The target is a DUF3168 domain-containing protein from Eubacteriales.

Target sequence: MYNDILDAVVGRLRELFGDEYGICTEPAEQGTNGPCFFVQLQESTEKPMIGPRYFRKTEILIRYQPEETPGIVREMNRAAEVLMNGMESVTLADGSRLRGTGRSALPDLERRQLIFRVSYNLFVIKTRQEETTMETIEIEKGMVK

Starting minibinder sequence: SLGARLAQLREQMAIIREHIANMLKLDESEVLARQLESDRAFLREFQRVYAEVLAAYERSGGN

Predicted complex (target, then binder):
């Protein structure tokens, strides 16, 4: 599930910014010479619900490194607006929608990066065969008919 | 205690209601409608459990 959310965020970034922007999800990946996004899971927490269900909050960190430009402040502000509006939702591979909550954009002029945070929350169902210490190994979303 | 369980159920229902409210802010779609139906069914499950625990609480004299 975490990788499904990561993939959905990456896909949404490509929709919003296009192919001219690099997207990196691993530490060994280098940014391109052009503008680049670095995407990672920042934090995930769970609250128990009834039965096998948990409410899972998943925070994604997006660091945007713009192309070197005299107008870097205005470029970061432009990207912040696109992210703030465009990350309102993402679509998972199975077609499910997640709404982005807790969105924040913070320019870091020292590092020449825009720091964007967003949380995508869902109910997860933990199966008995995968639980030994309450770690989730195989999860079905709490969307049942 | 039954009172503590009632408080926990109220908190859990508040979480579900907030999640539904957040999902309702998205543009309508057939997929979203199914997601919302599932979430609302989950809330009804909590409501049934709450009613049962409340009845037991009242039978026990508030213990």
């Amino acid at each position: 599930m975490y990788n499904d959310i990561l993939d959905a965020v990456v896909g949404r970034l490509r929709e919003l910014f296009g192919d001219e922007y690099g997207i990196c999800t691993e530490p060994a990946e280098q940014g391109t010479n052009g503008p680049c996004f670095f995407v990672q899971l920042q934090e995930s927490t769970e609250k128990p619900m009834i039965g096998p269900r948990y409410f899972r909050k998943t925070e994604i960190l997006i660091r945007y490194q713009p192309e070197e430009t005299p107008g870097i402040v205005r470029e970061m502000n432009r990207a912040a607006e696109v992210l703030m509006n465009g990350m309102e939702s993402v679509t998972l591979a199975d077609g499910s929608r997640l709404r982005g909550t807790g969105r924040s954009a913070l320019p870091d002029l020292e590092r020449r990066q825009l720091i964007f945070r967003v949380s995508y929350n869902l109910f997860v169902i933990k199966t008995r065969q995968e639980e030994t210490t309450m770690e989730t190994i195989e999860i079905e979303k709490g969307m049942v008919k | 205690s039954l009172g503590a369980r009632l408080a926990q159920l109220r908190e859990q229902m508040a979480i579900i209601r907030e999640h539904i409210a957040n999902m309702l802010k998205l543009d309508e779609s057939e997929v979203l409608a199914r997601q919302l139906e599932s979430d609302r069914a989950f809330l009804r499950e909590f409501q049934r459990v709450y009613a049962e625990v409340l009845a037991a609480y009242e039978r026990s004299g508030g213990n």

All structures here are computed models, and the binding outcomes drawn from them are predictions, not measurements.

In the first round, the binder is changed by Leu32Tyr, and the predicted result is weaker binding. Leu32, on the binder's second helix, has no lasting contact with the target, yet with tyrosine there the binder can no longer be placed reliably. The contacts do not explain why. The starting design remains the current lead.

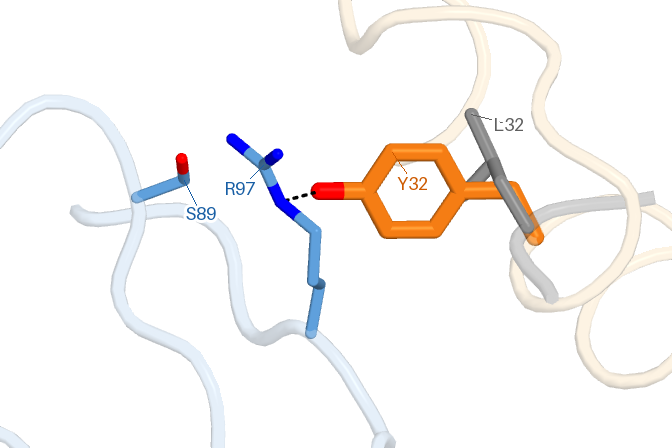
Leu32Tyr is shown with target Ser89 and Arg97, with the old side chain in gray, the new one in orange and target residues in blue. The close-ups each come from a single predicted structure, whose polar contacts are dashed; only those that persist from model to model count as bonds in the text.

Given Gln35Gly, the variant is expected to fall short of the current lead. Gln35, also on the second helix, rests against target Ser96 and Arg97 and hydrogen bonds to the backbone of Arg97. Glycine has no side chain to do either job and tends to loosen helices, which may be why the variant finds no convincing binding position.

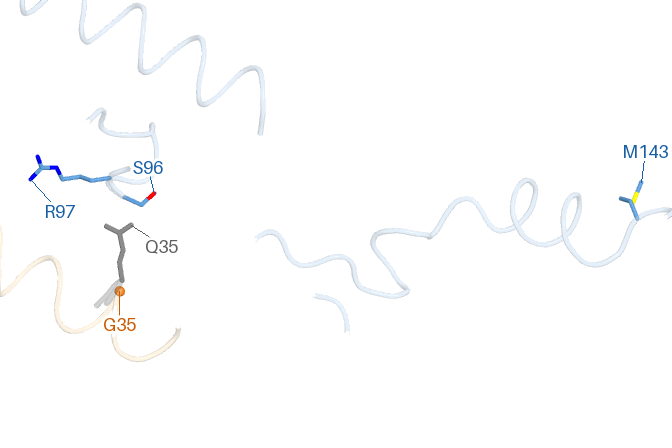
Gln35Gly is shown with target Ser96, Arg97 and Met143.

With Phe42Leu, the binder likely ranks alongside the current lead. Phe42 reaches from the second helix to target Met49, Arg53 and Phe123. The smaller leucine keeps the latter two and gives up Met49, while binder Asp39 settles against target Phe123. A ring therefore seems dispensable at position 42, but without a gain the substitution is not kept.

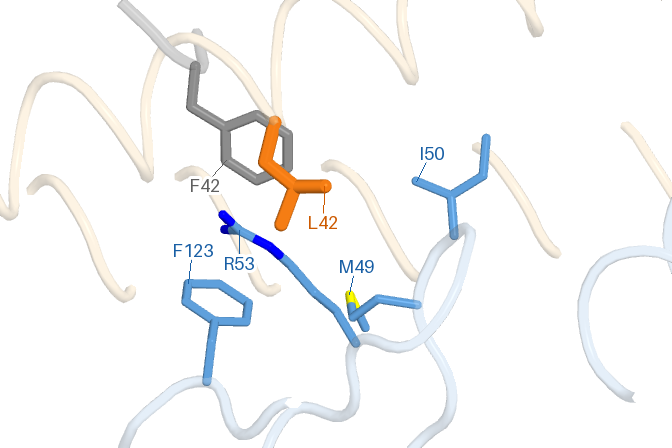
Phe42Leu is shown with target Met49, Ile50, Arg53 and Phe123.

For Ile16Tyr, the predicted binding outlook is negative. Ile16, on the first helix, lies against the hydrophobic side chains of target Met49 and Phe123. The tyrosine variant has no well-defined placement, so its contacts are unknown. A long ring with a polar tip may not fit a space suited to compact, nonpolar isoleucine.

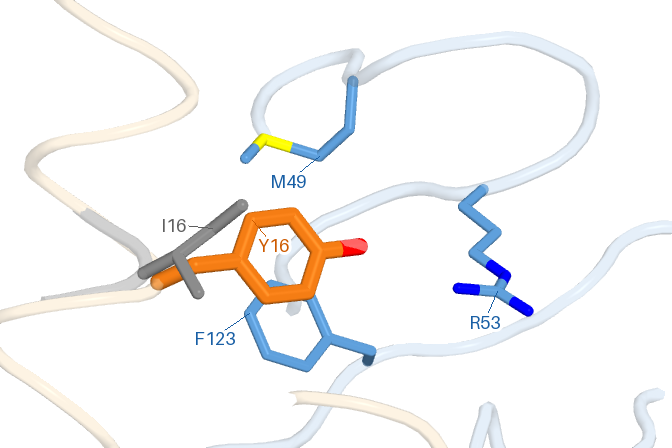
Ile16Tyr is shown with target Met49, Arg53 and Phe123, with the variant laid onto the earlier design's pose.

Variant Met23Phe, modeled against the target, shows a loss in affinity. Met23, on the first helix, only grazes target Arg97 and Arg99, which might suggest room for something larger. With phenylalanine, however, the binding mode becomes uncertain. A flexible methionine can perhaps adapt to these arginines in a way that a rigid ring cannot.

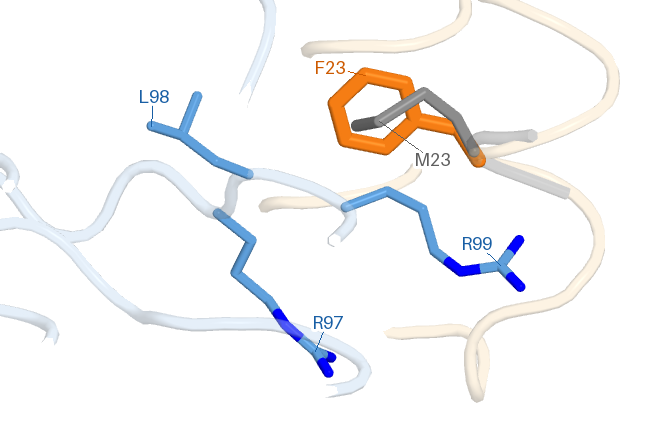
Met23Phe is shown with target Arg97, Leu98 and Arg99.

Next the binder is changed by Met23Val+Gln35Ile, and a large impairment is predicted. Valine shortens the side chain that brushes target Arg97 and Arg99, and isoleucine cannot reproduce the side-chain hydrogen bonding of Gln35. No dependable complex emerges. Both new residues branch next to the backbone, which helices tend to disfavor, but their shares of the loss cannot be separated.

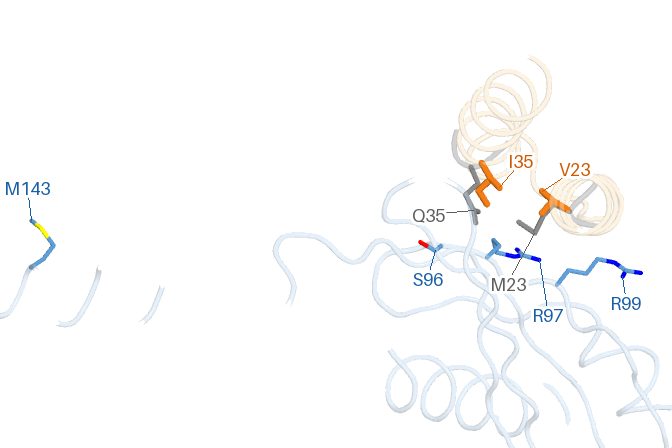
Met23Val+Gln35Ile is shown with target Ser96, Arg97, Arg99 and Met143.

Given Asp39Tyr+Phe42Tyr, the variant is expected to surpass the current lead. On the second helix, Asp39 hardly reaches target Phe123, whereas Tyr39 packs against it. Tyr42 retains target Arg53 and Phe123, loses Met49 and adds a hydrogen bond to the backbone of target Ile50. Binder Ile15 also loses its contact with Met49.

An aromatic ring is plausibly a better neighbor for Phe123 than a carboxylate, and the new hydroxyl at position 42 finds a polar partner. Either could account for the gain, since neither is tested alone. Both are carried forward in the new current lead.

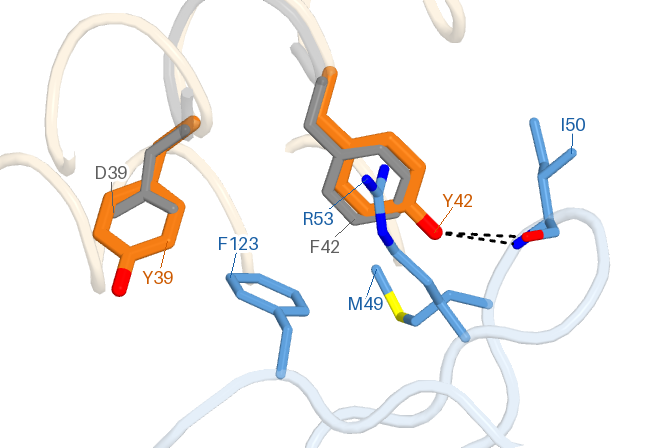
Asp39Tyr+Phe42Tyr is shown with target Met49, Ile50, Arg53 and Phe123.

With Leu32Tyr, tried on this new background, the binder likely ranks far below the current lead. Neither residue at position 32 engages the target consistently. Elsewhere, binder Ser38 picks up target Met143, while binder Leu26 lets go of target Arg97. The bulky ring may act indirectly, by disturbing the loop that carries Leu26.

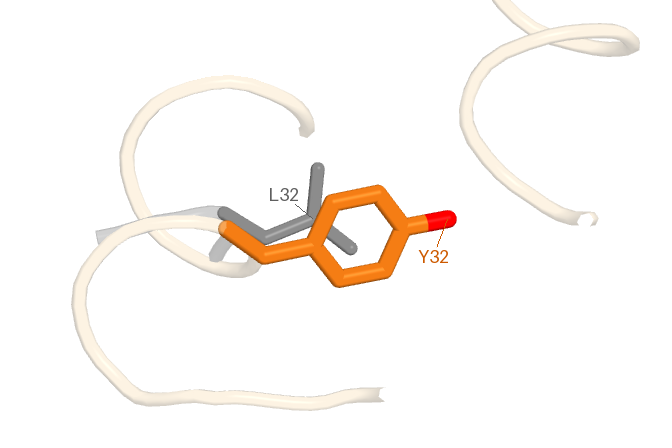
Leu32Tyr is shown with no target residue close enough to be drawn.

For Asp27Lys, the predicted binding outlook is neutral. This loop position only skims target Arg97, whether it holds aspartate or lysine, and binder Ile15 regains target Met49. Reversing a charge beside an arginine would normally matter if the two were tightly paired, so this pair probably interacts little. Asp27 stays.

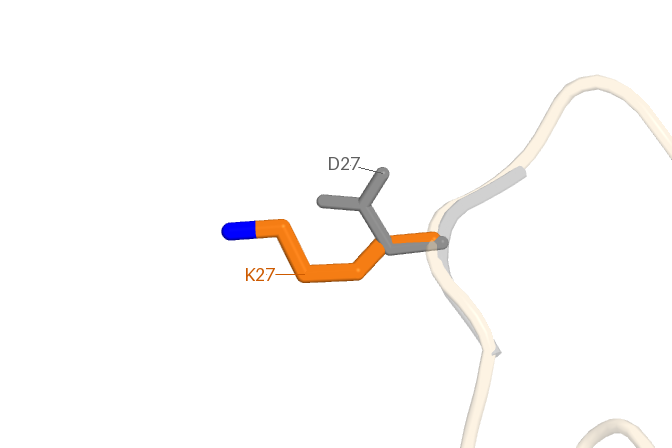
Asp27Lys is shown with no target residue near enough to appear.

Variant Ile15Phe, modeled against the target, shows a large loss in affinity. In the current lead, Ile15 on the first helix leans on target Phe55. Pairing two aromatic rings can be favorable, but it takes space and a suitable angle. The variant yields no trustworthy arrangement, suggesting that the larger side chain crowds this spot.

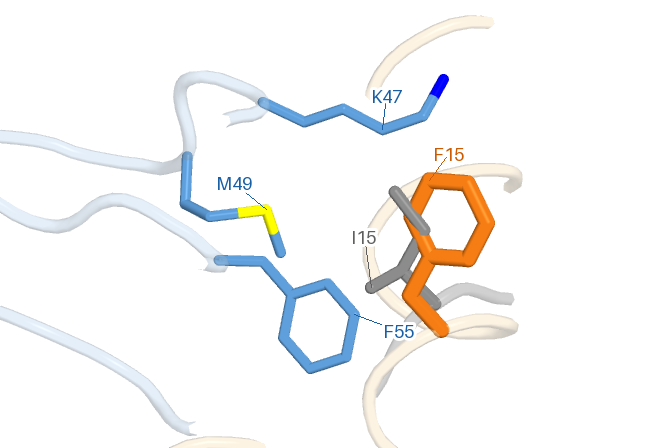
Ile15Phe is shown with target Lys47, Met49 and Phe55.

When the binder is changed by Glu52Tyr, no net effect on binding is predicted. Position 52, farther along the second helix, holds no persistent target contact before or after. Contacts do appear elsewhere, from binder Leu9, Ile15 and Leu26 to target Ile50, Met49 and Glu88, respectively. Extra contacts in a model do not guarantee a better design, and Glu52 is retained.

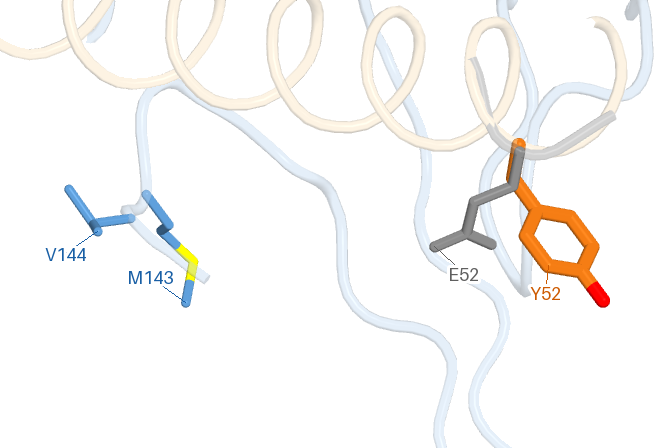
Glu52Tyr is shown with target Met143 and Val144.

Given Ser38Thr, the variant is expected to bind better than the current lead. Ser38, on the second helix, hydrogen bonds to the backbone of target Gly142 in the starting design but has no stable partner in the current lead. Thr38 rests against target Glu140, near the end of the target chain, and binder Leu9 meets target Ile50. Threonine keeps the hydroxyl and adds a methyl group, which may supply useful packing surface. This variant becomes the current lead.

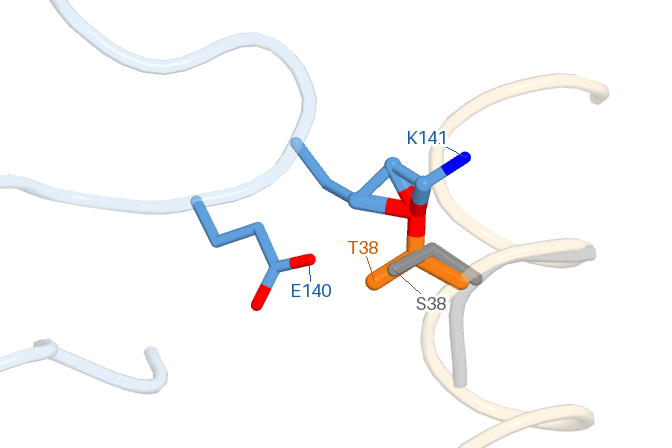
Ser38Thr is shown with target Glu140 and Lys141.

With Phe46Glu, the binder is predicted to rank far above the current lead. Phe46, on the second helix, covers target Met49 and Ile50. Glutamate gives up Met49 but still lies along Ile50 and now hydrogen bonds to its backbone. Binder Ile15 also gains contact with target Lys47.

Even a hydrophobic target residue has a polar backbone, and glutamate seems to serve both parts, with its methylene groups packing and its carboxylate accepting a hydrogen bond. The positive charge of nearby target Arg53 may help as well. Glu46 joins the current lead.

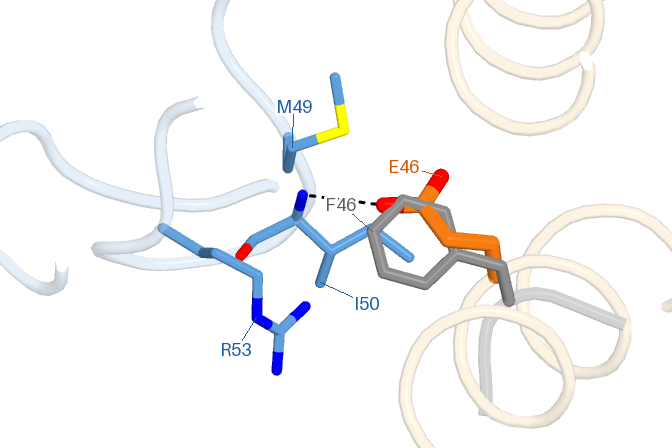
Phe46Glu is shown with target Met49, Ile50 and Arg53.

For Met23Glu+Tyr39Phe, the predicted binding outlook is strongly negative. Met23 by now packs against target Arg97, whereas Glu23 makes only glancing contact with target Arg97 and Arg99, despite their opposite charge. Binder Leu26 also loses target Ser89 and Arg97. Phe39 still meets target Phe123, as Tyr39 does. The lost packing points toward position 23, although a cost from removing the Tyr39 hydroxyl cannot be excluded.

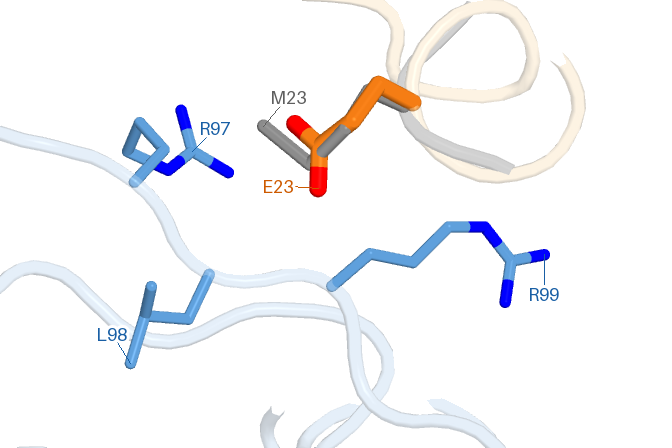
Met23Glu is shown with target Arg97, Leu98 and Arg99.

Variant Glu46Tyr comes out with a loss in computed affinity. Like glutamate, tyrosine touches target Ile50 and hydrogen bonds to its backbone, and it additionally reaches target Met49. The contacts alone therefore do not explain the drop. Glutamate's charge or hydrogen bond geometry may suit this site better than a neutral hydroxyl on a rigid ring.

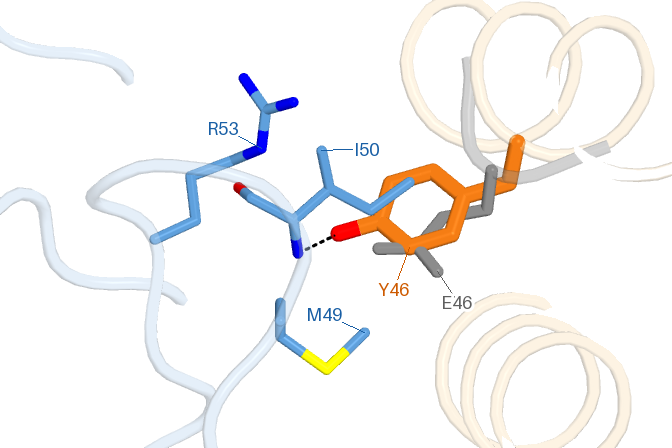
Glu46Tyr is shown with target Met49, Ile50 and Arg53.

The binder is then changed by Glu46Leu, and what follows is a large predicted impairment. Leucine maintains the packing against target Ile50 but cannot make the hydrogen bond. Phenylalanine and leucine both lack that bond and trail glutamate widely, while tyrosine has it and trails by less. This pattern suggests that the bond matters, and Glu46 stays.

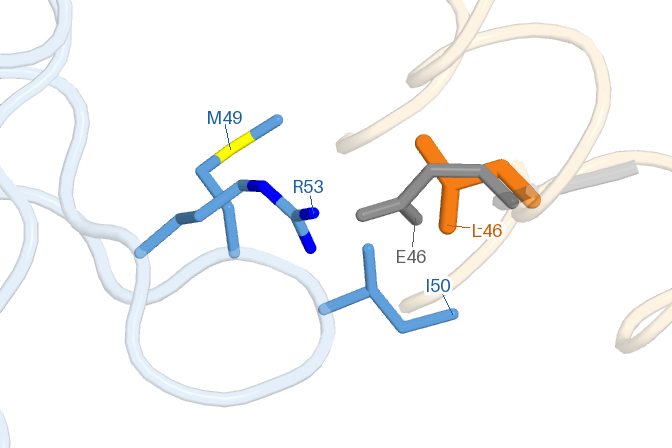
Glu46Leu is shown with target Met49, Ile50 and Arg53.

Given Leu26Phe+Tyr39Ala, the variant is expected to fall far short of the current lead. From the loop, Leu26 nestles among target Ser89, Arg97 and Arg99. Phenylalanine keeps Arg99 but trades the other two for target Glu88. Meanwhile, alanine is too short to replace Tyr39 against target Phe123 and scarcely reaches it. Two separate patches are disturbed, and either or both could be responsible.

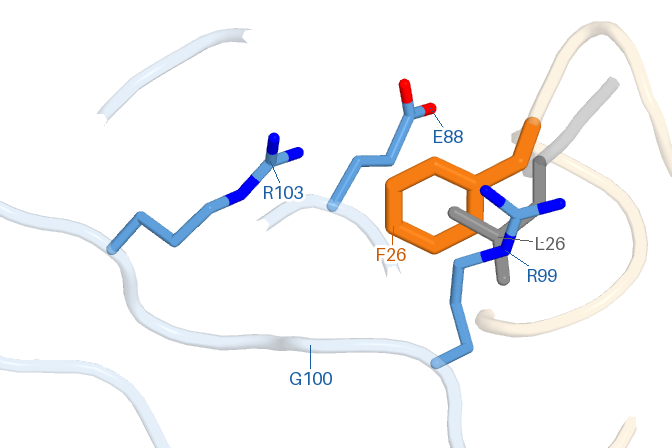
Leu26Phe is shown with target Glu88, Arg99, Gly100 and Arg103, with the old binder laid onto the new pose.

With Leu26Pro, the binder likely ranks far below the current lead. Proline sustains none of leucine's contacts with target Ser89, Arg97 and Arg99. Neighboring binder Lys25 also parts from Arg99, losing both its packing and an unfavorable meeting of positive charges. Proline's constrained backbone may reshape the loop, at a cost that outweighs any relief from repulsion.

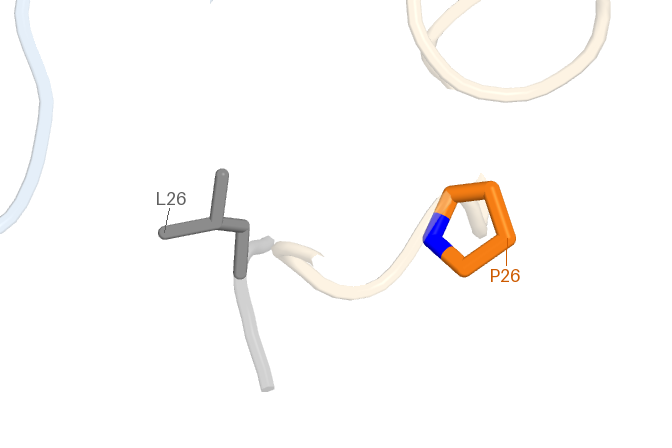
Leu26Pro is shown with the old binder laid onto the new pose and no target residue close enough to be drawn.

For Arg5Gln+Val31Ile, the predicted binding outlook is neutral. Position 5, early in the first helix, has no regular target partner with either residue. On the second helix, Val31 lightly brushes target Gly95 and Ser96, while the longer isoleucine packs against target Gly95 and Met143. This added contact brings no evident benefit in the pair, and neither substitution is kept.

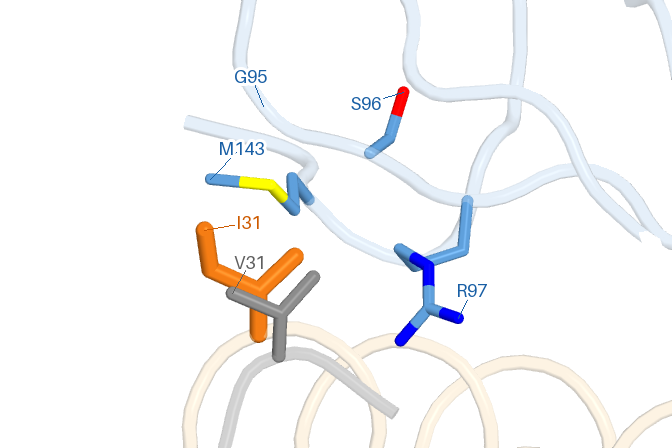
Val31Ile is shown with target Gly95, Ser96, Arg97 and Met143.

The best design overall carries Ser38Thr+Asp39Tyr+Phe42Tyr+Phe46Glu, all on the second helix. It is predicted to bind far better than the starting design, and its interface is modeled with confidence.

Final sequence: SLGARLAQLREQMAIIREHIANMLKLDESEVLARQLETYRAYLREEQRVYAEVLAAYERSGGN

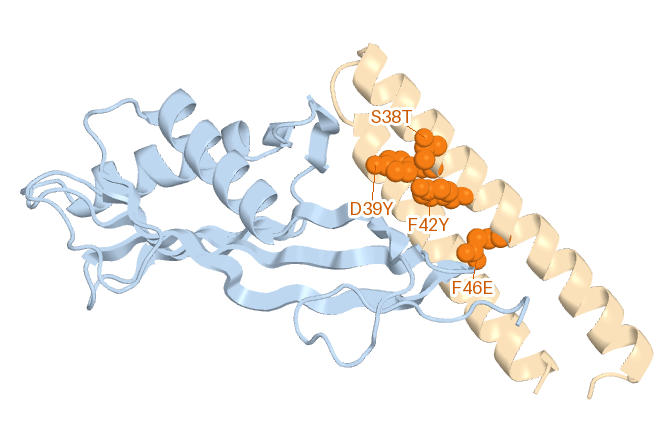
The whole final complex is shown with the target in pale blue, the binder in pale orange and the side chains that differ from the start as orange spheres.

Against this target, the predictions favor a binder that covers the hydrophobic strand residues Met49, Phe55 and Phe123 and hydrogen bonds to the exposed backbone around them. On the binder's first helix, Ile15, Ile16 and His19 provide that cover, with isoleucine preferred over the aromatic residues tried at 15 and 16. Beside them, binder Glu11 forms a salt bridge with target Lys47, and binder Gln12 and Asn22 hydrogen bond with target Pro48 and Arg99, though no substitution tests these. Around target Arg97, the favored binder residues are a flexible methionine at 23, leucine at 26 in the loop and a glutamine at 35 that reaches the target backbone.

Farther along the second helix, the predictions favor the pair of tyrosines at 39 and 42 against target Phe123, and especially glutamate at 46, bonded to the backbone of target Ile50. In the final model, Tyr42 no longer shows its own bond to that backbone, and binder Glu45 forms a salt bridge with target Arg53. Threonine is preferred to serine at 38, although its contact with target Glu140 does not persist in that model.

The changes to avoid, by these predictions, are added aromatic bulk at binder positions 15, 16, 23 and 32, glycine at 35, anything that pulls Leu26 away from target Arg97, and a purely hydrophobic side chain at 46.